# Fitting a helical minibinder to a Roadblock/LAMTOR2 domain

The site posed a mixed chemical problem: a binder had to cover a helix rich in small and nonpolar residues while accommodating a neighboring loop, where an aspartate and polar backbone groups lay beside leucines. Burying nonpolar surface is generally favorable, but polar groups stripped of water need new partners.

The target was a Roadblock/LAMTOR2 domain-containing protein from Actinomycetes: MAKRAGAGLPGTPGGPGAGAAAVRPAEQAVVAELRSLRARVPQLGGSLVASVDGLLIAHDLPGSVEPAGMAAVTATGLSLAHRIAQTAHGGAFHEVVIRGVDGYVVIYAAGPTASLTVLADPDVNVGRLHLESRPAARAVAACLTGTRRP

The starting design was a 72-residue minibinder: GNEILYALYAIFKSKKKRLKKNPDKEQAIKTMYYNKIIAIELIEEFGKGNPLAEELKEKVREKYEEFLEEVQ

Computed backbone of the complex, before any changes:
């Protein structure tokens, strides 16, 4: 199948926050965190970071998973989970574990505006998954909030 | 019931409101397109046989077109 790339890119202003490589050091740091997480959890099938609005920020997903669609669905799932927790306890969302027959999907809060979603095999040690993923979510949050050191 | 359908629609509208402020309009449009698809799919799934589902799916489409006009 032939692919056609016909991207008409809008003009780029010339400052920081423009241009993909120059504007996205946070994205590069997030990708590094995702790759590190995969190395630490052998049964990790993939991961992604998305904003609460469904913006895909970074991913390390298997080819069978479409990243932009996954970002949108996990953001909606997070919003529903937040509403459930709010309704039941009045508290803020922390994380949600979806245990399927064929694997886990776990969504961790990564600060107030983003989430880290991990996909794992059904045999994964869930305690180990949380032990590795929660710090990764905190590291992702730090990258995105720009814990700034000029 | 109707409550889940209204929640799905409200979530979509909230994302529209915030994504209008995203300075990367191309990314916002792409994200909003996927948000539309997901909202419609979930409203259909949870709203089988409920006339409200058809109404809310159409409103999602209308709000997406509205979003396109507002950011372009």
């Amino acid at each position: 199948m032939a692919k056609r790339a016909g991207a008409g890119l809008p003009g780029t202003p010339g400052g920081p926050g423009a241009g993909a490589a120059a504007v996205r050091p946070a994205e590069q740091a997030v990708v590094a965190e995702l790759r590190s997480l995969r190395a630490r959890v052998p049964q990790l099938g993939g991961s992604l970071v998305a904003s609460v609005d469904g913006l895909l920020i970074a991913h390390d997903l298997p080819g069978s998973v479409e990243p932009a669609g996954m970002a949108a669905v996990t953001a909606t799932g997070l919003s529903l989970a937040h509403r459930i927790a709010q309704t039941a306890h009045g508290g803020a969302f922390h994380e949600v574990v979806i245990r399927g027959v064929d694997g886990y999907v776990v969504i961790y809060a990564a600060g107030p505006t983003a989430s880290l979603t991990v996909l794992a095999d059904p045999d994964v040690n869930v305690g180990r998954l949380h032990l590795e993923s929660r710090p990764a979510a905190r590291a992702v949050a730090a990258c995105l909030t720009g814990t700034r050191r000029p | 019931g109707n409550e889940i359908l209204y929640a799905l629609y409200a979530i979509f509208k909230s994302k529209k409101k915030r994504l209008k402020k995203n300075p990367d309009k191309e990314q916002a449009i792409k994200t909003m397109y996927y948000n539309k698809i997901i909202a419609i799919e979930l409203i259909e799934e949870f709203g089988k046989g409920n006339p409200l589902a058809e109404e809310l799916k159409e409103k999602v489409r209308e709000k997406y077109e509205e979003f396109l006009e507002e950011v372009q």

Every structure and outcome here was a computational prediction, not a laboratory measurement.

The binder's first helix reached from target Asp53 and Leu55 in the loop to target Thr76, Ser79, Leu80 and Arg83 on the helix. Its second helix met the same loop and the target stretch from Glu66 to Val73. Each round mutated the reference, meaning the best design so far, and was judged against it. Below, residues belong to the binder unless identified as the target's.

## Between the target's loop and helix

Round 1 tried Asn35Arg on the second helix, and predicted binding held about steady. Asn35 had made a hydrogen bond to the backbone of target Asp53. The arginine could not be placed reliably, so the contacts did not explain why it was tolerated. The starting design remained the reference.

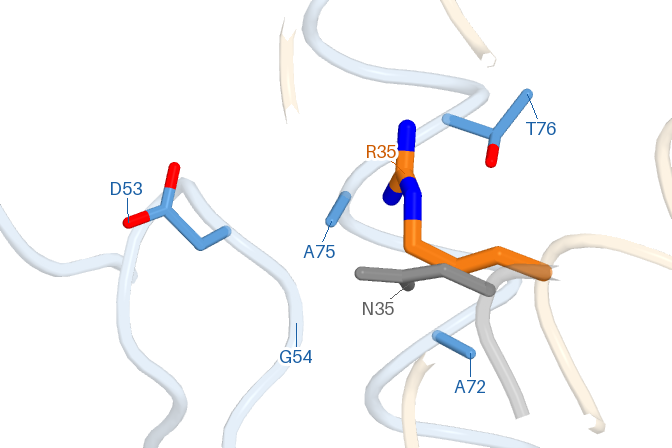
Asn35Arg near target Asp53, Gly54 and Ala72, with the old side chain in gray, the new one in orange and target residues in blue. The close-ups each come from a single predicted structure, whose polar contacts are dashed; the text counts only contacts that most of the models share.

Once Tyr34Arg was introduced in round 2, the modelled interaction weakened. Tyr34, also on the second helix, had rested against target Glu66, Ala68 and Gly69, whereas the arginine's position was uncertain. A broad ring probably covered these small residues better than a flexible, charged chain, even with a glutamate nearby. Tyr34 stayed.

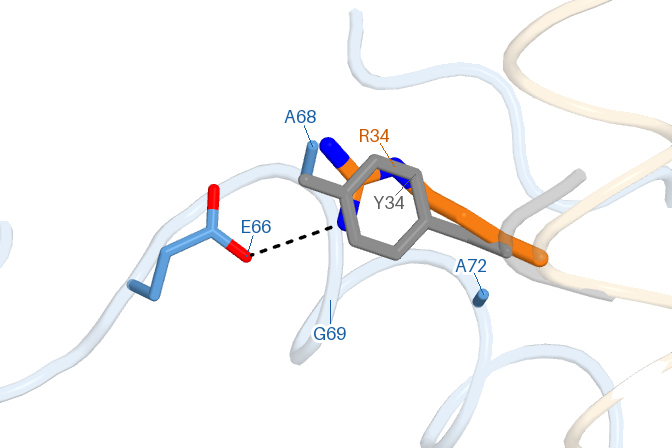
Tyr34Arg beside target Glu66, Ala68 and Gly69.

Round 3, Lys15His on the first helix, lowered predicted affinity. Lys15 had lain against target Asp53 and hydrogen-bonded to target Thr76. Histidine had no dependable placement; being shorter and mostly uncharged, it may have surrendered these interactions without supplying enough nonpolar contact in return. It was discarded.

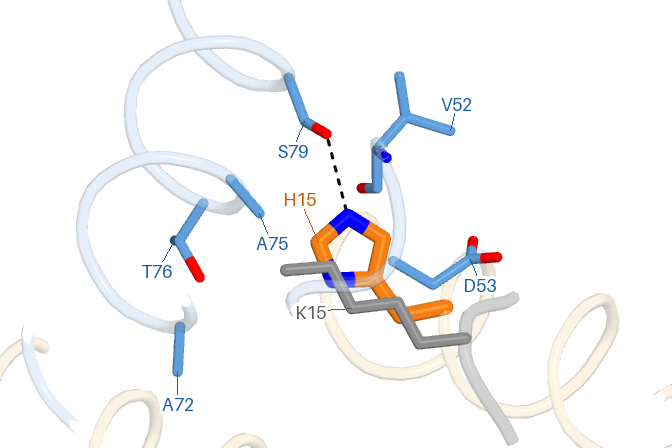
Lys15His among target Asp53, Ala75 and Thr76.

## Along the target's helix

All told, the Ile38Thr variant of round 4 was predicted to bind more strongly. Ile38, on the second helix, had touched target Ala72 and Val73. Threonine kept both contacts and added target Thr76. It branches near the backbone as isoleucine does, but is smaller and more polar, which may have let the helices settle together more comfortably. This became the reference.

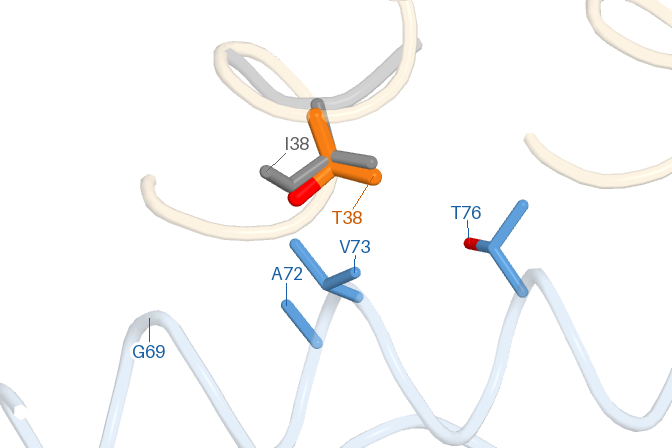
Ile38Thr facing target Ala72, Val73 and Thr76.

Carrying Leu8Trp in round 5, the modelled complex appeared less stable than the reference. Leu8, on the first helix, had made a nonpolar contact with target Leu80. No trustworthy arrangement emerged for tryptophan, so crowding by its large ring was only a plausible explanation. Leucine was retained.

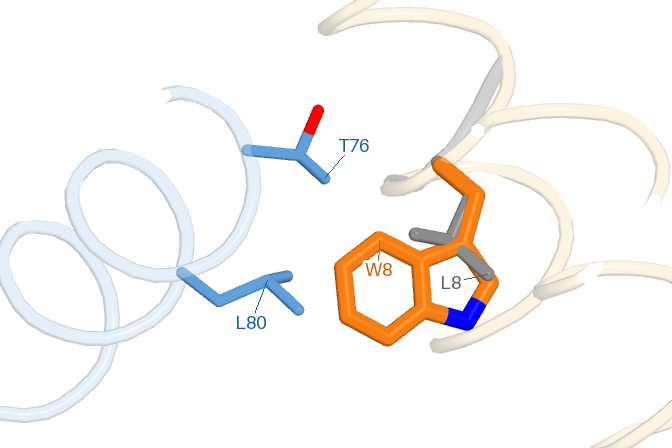
Leu8Trp near target Thr76 and Leu80, with the variant laid onto the earlier design's pose.

Round 6 tested Thr38Tyr, and the computed verdict was destabilizing. Threonine had fitted against target Ala72, Val73 and Thr76, while tyrosine's placement remained unresolved. Together with the earlier isoleucine result, this suggested limited room between the helices. Thr38 stayed.

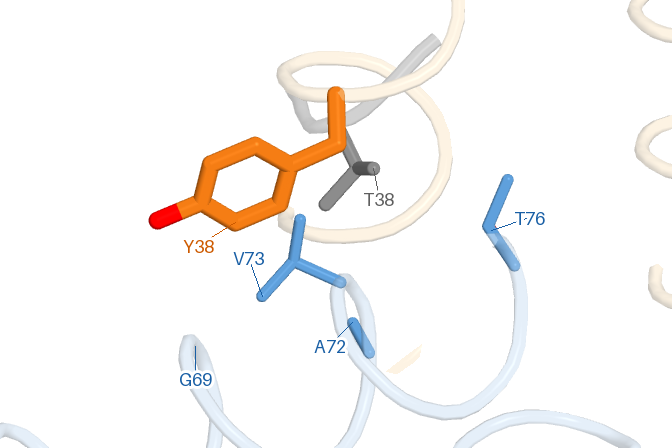
Thr38Tyr opposite target Ala72, Val73 and Thr76.

Round 7 combined Ala10Glu + Lys15Phe on the first helix, and the takeaway was improved predicted binding. Position 10 only grazed target Arg83, both before and after. Phe15 gave up lysine's hydrogen bond but lay against target Asp53, Ala75 and Thr76. The ring's broader packing offered one explanation, and long-range attraction between glutamate and arginine another, but neither mutation was tested alone. Both entered the reference.

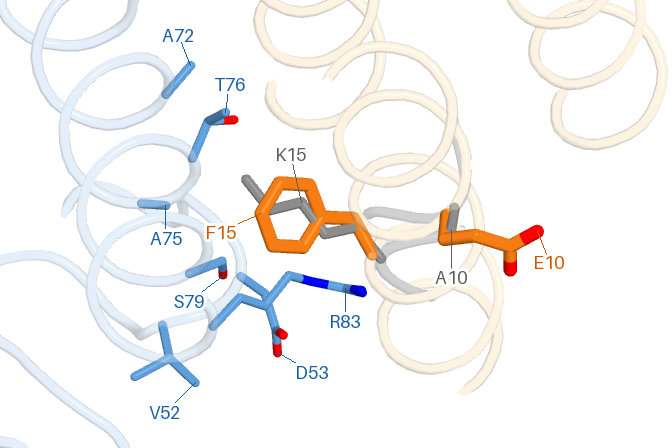
Ala10Glu + Lys15Phe with target Asp53, Ala75, Thr76 and Arg83.

With Thr38Leu in place for round 8, the predicted interaction weakened sharply. Thr38 had contacted target Ala72 and Val73 in this reference, and leucine could not be positioned with any certainty. Threonine had now outperformed isoleucine, tyrosine and leucine, suggesting that compactness, or perhaps its short hydroxyl-bearing chain, mattered more than hydrophobicity. It was kept.

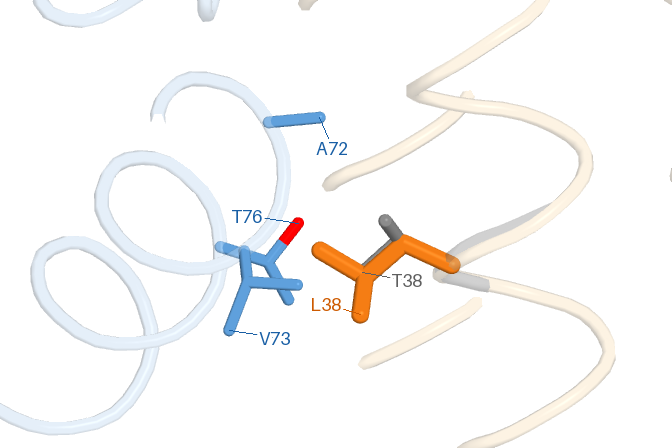
Thr38Leu near target Ala72, Val73 and Thr76, with the variant laid onto the earlier design's pose.

## The flanks of the interface

Round 9, Leu8Trp + Thr31Ile, greatly reduced predicted affinity. Leu8 had met target Leu80, and Thr31 on the second helix had met target Gly54 and Leu55. Neither replacement had a reliable position. Tryptophan had already fared poorly in an earlier reference, but isoleucine was never tried alone, so its share of the loss was unknown. Both were dropped.

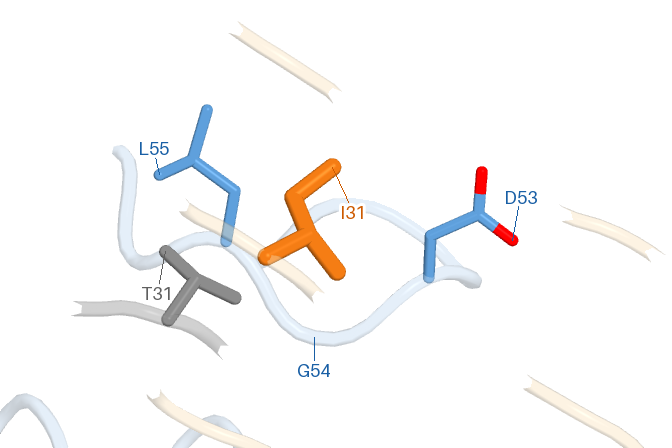
Thr31Ile beside target Asp53, Gly54 and Leu55.

Overall, the Glu41Asn variant of round 10 was expected to bind more tightly. Neither residue at this second-helix position made a lasting contact with the target, so the contacts left the gain unexplained. Removing a negative charge might have altered longer-range electrostatics or the binder's own helix. Asn41 was carried forward.

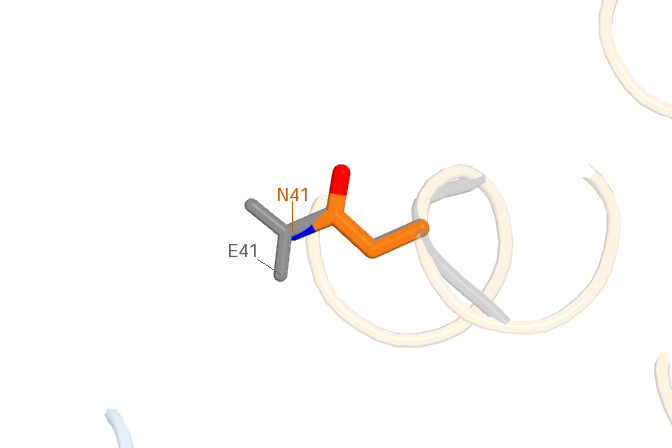
Glu41Asn, with the old binder laid onto the new pose and no target residue close enough to draw.

## The first helix opposite target Ala75 and Thr76

With Phe15Ser in round 11, the predicted complex looked less stable than the reference. Serine still touched target Asp53 but lost the ring's contacts with target Ala75 and Thr76. The binder also shifted, and Ile11 lost contact with target Arg83. Phenylalanine seemed to brace the interface by spanning the target's loop and helix, a gap too wide for serine. Phe15 stayed.

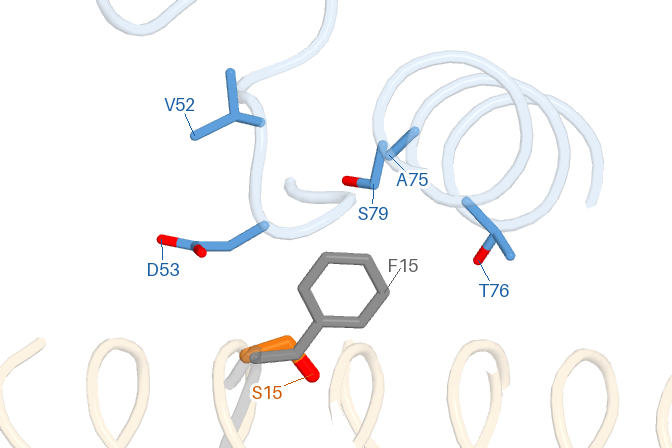
Phe15Ser among target Asp53, Ala75 and Thr76.

The mutation in round 12 was Phe15Tyr, and it was computed to destabilize binding. Tyrosine kept the packing against target Asp53 and Ala75, and formed hydrogen bonds to the backbone of target Ala75 and Thr76 and the side chains of target Thr76 and Ser79. Elsewhere, Thr38 gained contact with target Thr76, while Thr31 lost target Leu55.

A hydroxyl must shed water to enter an interface, and the new bonds may not have repaid that cost and the altered packing. Phenylalanine was kept again.

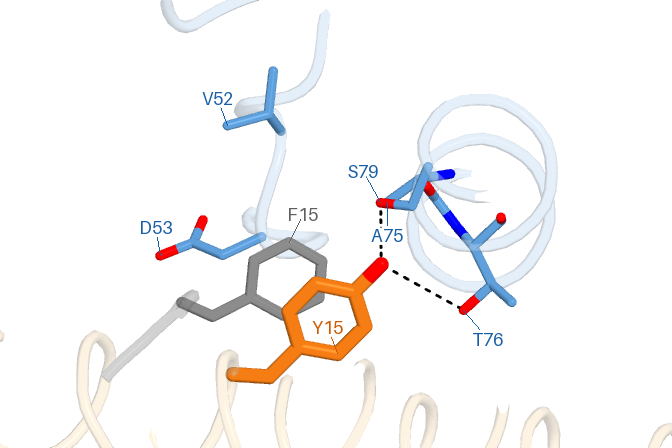
Phe15Tyr with target Asp53, Ala75, Thr76 and Ser79.

## The target's Asp53 loop and the surrounding binder surface

The takeaway for Glu26Asn in round 13 was essentially unchanged predicted binding. Neither side chain at this second-helix position engaged the target consistently, and the mutation was not kept. The same substitution had helped at position 41, so removing negative charge was apparently no general recipe.

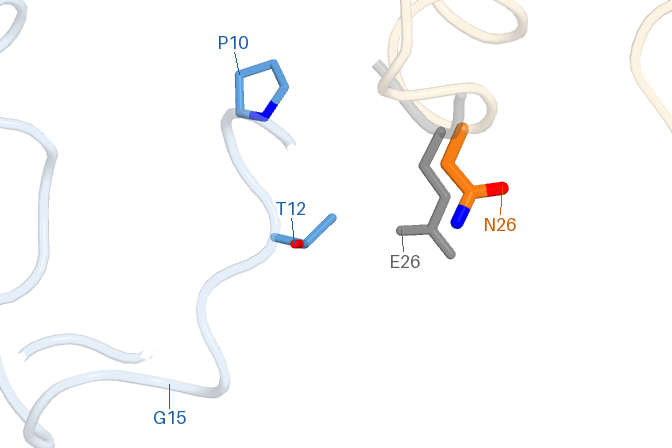
Glu26Asn with target Pro10, Thr12 and Gly15.

Once round 14 introduced Arg18Tyr on the first helix, the modelled interaction became far weaker. Arg18 had both pressed against target Asp53 and formed a salt bridge with it, while tyrosine only brushed that residue. Leaving the carboxylate without this polar partner was the likely cost. Arg18 stayed.

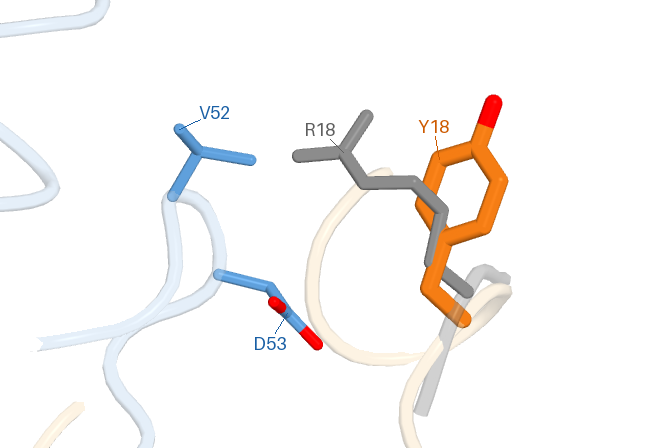
Arg18Tyr beside target Val52 and Asp53.

Round 15, Asn35His, raised predicted affinity. Histidine preserved the hydrogen bond to the backbone of target Asp53 and added packing against target Ala72. Elsewhere, Leu19 gained contact with target Leu55, Gln27 gained a hydrogen bond to the backbone of target Leu56, and Thr38 exchanged target Ala72 for target Thr76.

A compact polar ring could apparently serve loop and helix together, a benefit that the long arginine of round 1 had not shown. His35 joined the reference.

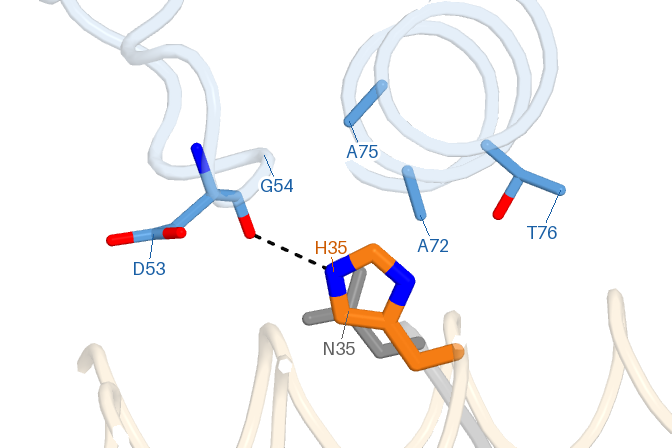
Asn35His near target Asp53, Gly54 and Ala72.

On balance, the Ile37Leu variant of round 16 was predicted to bind much as before. Neither isomer maintained a contact with the target from this second-helix position, which fitted the neutral result of such a conservative exchange. The reference was unchanged.

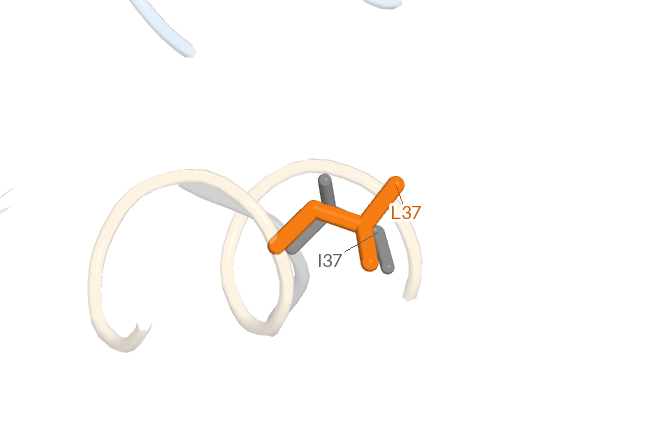
Ile37Leu, with no target residue near enough to be shown.

Carrying Arg18Asn in round 17, the modelled complex appeared about as stable as the reference. Asparagine stayed against target Asp53 and replaced the salt bridge with a hydrogen bond. Read alongside the tyrosine result, this suggested that a well-placed polar partner was sufficient even without a positive charge. The reference kept arginine.

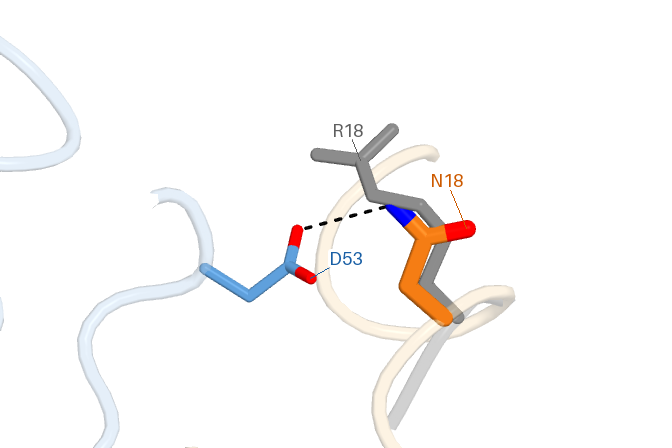
Arg18Asn facing target Asp53.

## The ends of the first helix's contact face

Round 18 tested Leu19Asn, and the computed verdict was strongly destabilizing. Leu19 had nestled against target Asp53 and Leu55, but asparagine scarcely reached either. Gln27 also lost its hydrogen bond to the backbone of target Leu56. Leucine's nonpolar packing probably helped hold the loop where neighboring polar contacts could form. It was retained.

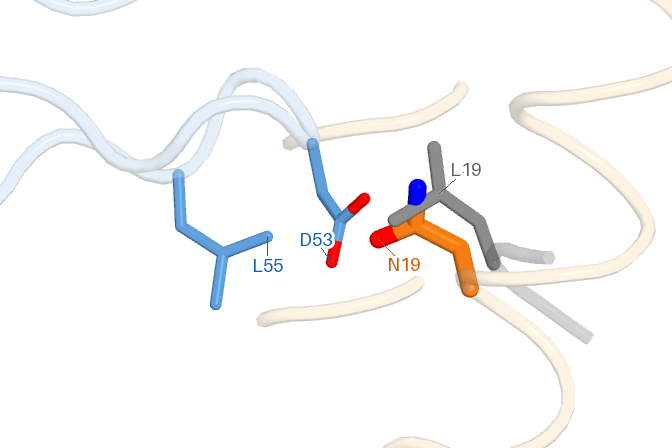
Leu19Asn beside target Asp53 and Leu55.

For Ile11Phe in round 19, predicted binding held roughly steady. Phenylalanine kept isoleucine's contacts with target Ser79 and Leu80 and also reached target Arg83. This edge seemed to have room for a larger nonpolar group without rewarding it, and Ile11 stayed.

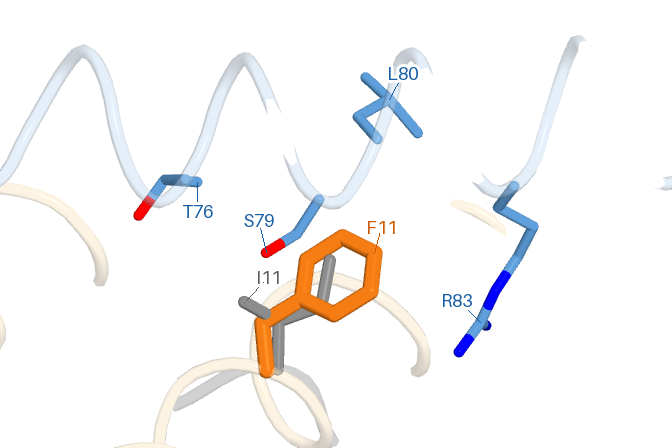
Ile11Phe near target Ser79, Leu80 and Arg83.

## The whole interface

The best design was the reference established in round 15, carrying Ala10Glu + Lys15Phe + Asn35His + Ile38Thr + Glu41Asn. It was predicted to bind far better than the starting design, and its interface was modelled with confidence.

Its sequence was: GNEILYALYEIFKSFKKRLKKNPDKEQAIKTMYYHKITAINLIEEFGKGNPLAEELKEKVREKYEEFLEEVQ

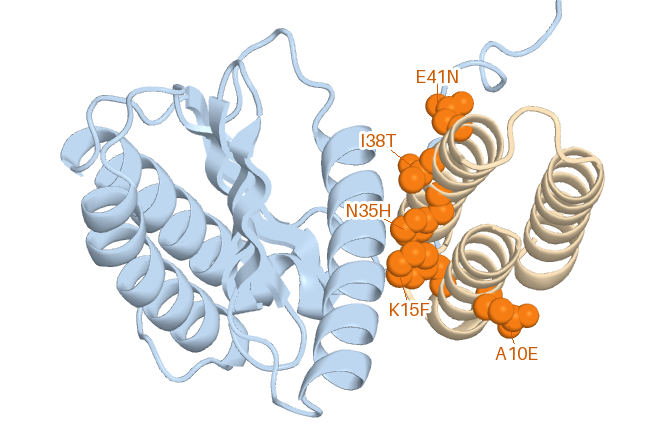
The whole final complex, with the target in pale blue, the binder in pale orange and the side chains that differ from the start as orange spheres.

At the target's loop, the predictions favored a polar partner for target Asp53 at position 18, either arginine or asparagine, next to a nonpolar Leu19 against target Leu55. Gln27 and Thr31 also lined this loop in the final model. Between loop and helix, they favored two different rings: nonpolar phenylalanine at position 15, and histidine at position 35 to combine packing with a backbone hydrogen bond.

Along the target's helix, they favored a broad Tyr34 over target Ala68 and Gly69 and a compact Thr38, while position 11 accepted isoleucine or phenylalanine. Asn41 was preferred to glutamate for no visible structural reason.

The predictions argued against larger side chains at position 38, tryptophan at 8, arginine at 34, tyrosine at 18, asparagine at 19, and histidine, serine or tyrosine at 15. Extra contacts and hydrogen bonds alone did not ensure better predicted binding; size and polarity had to suit each position.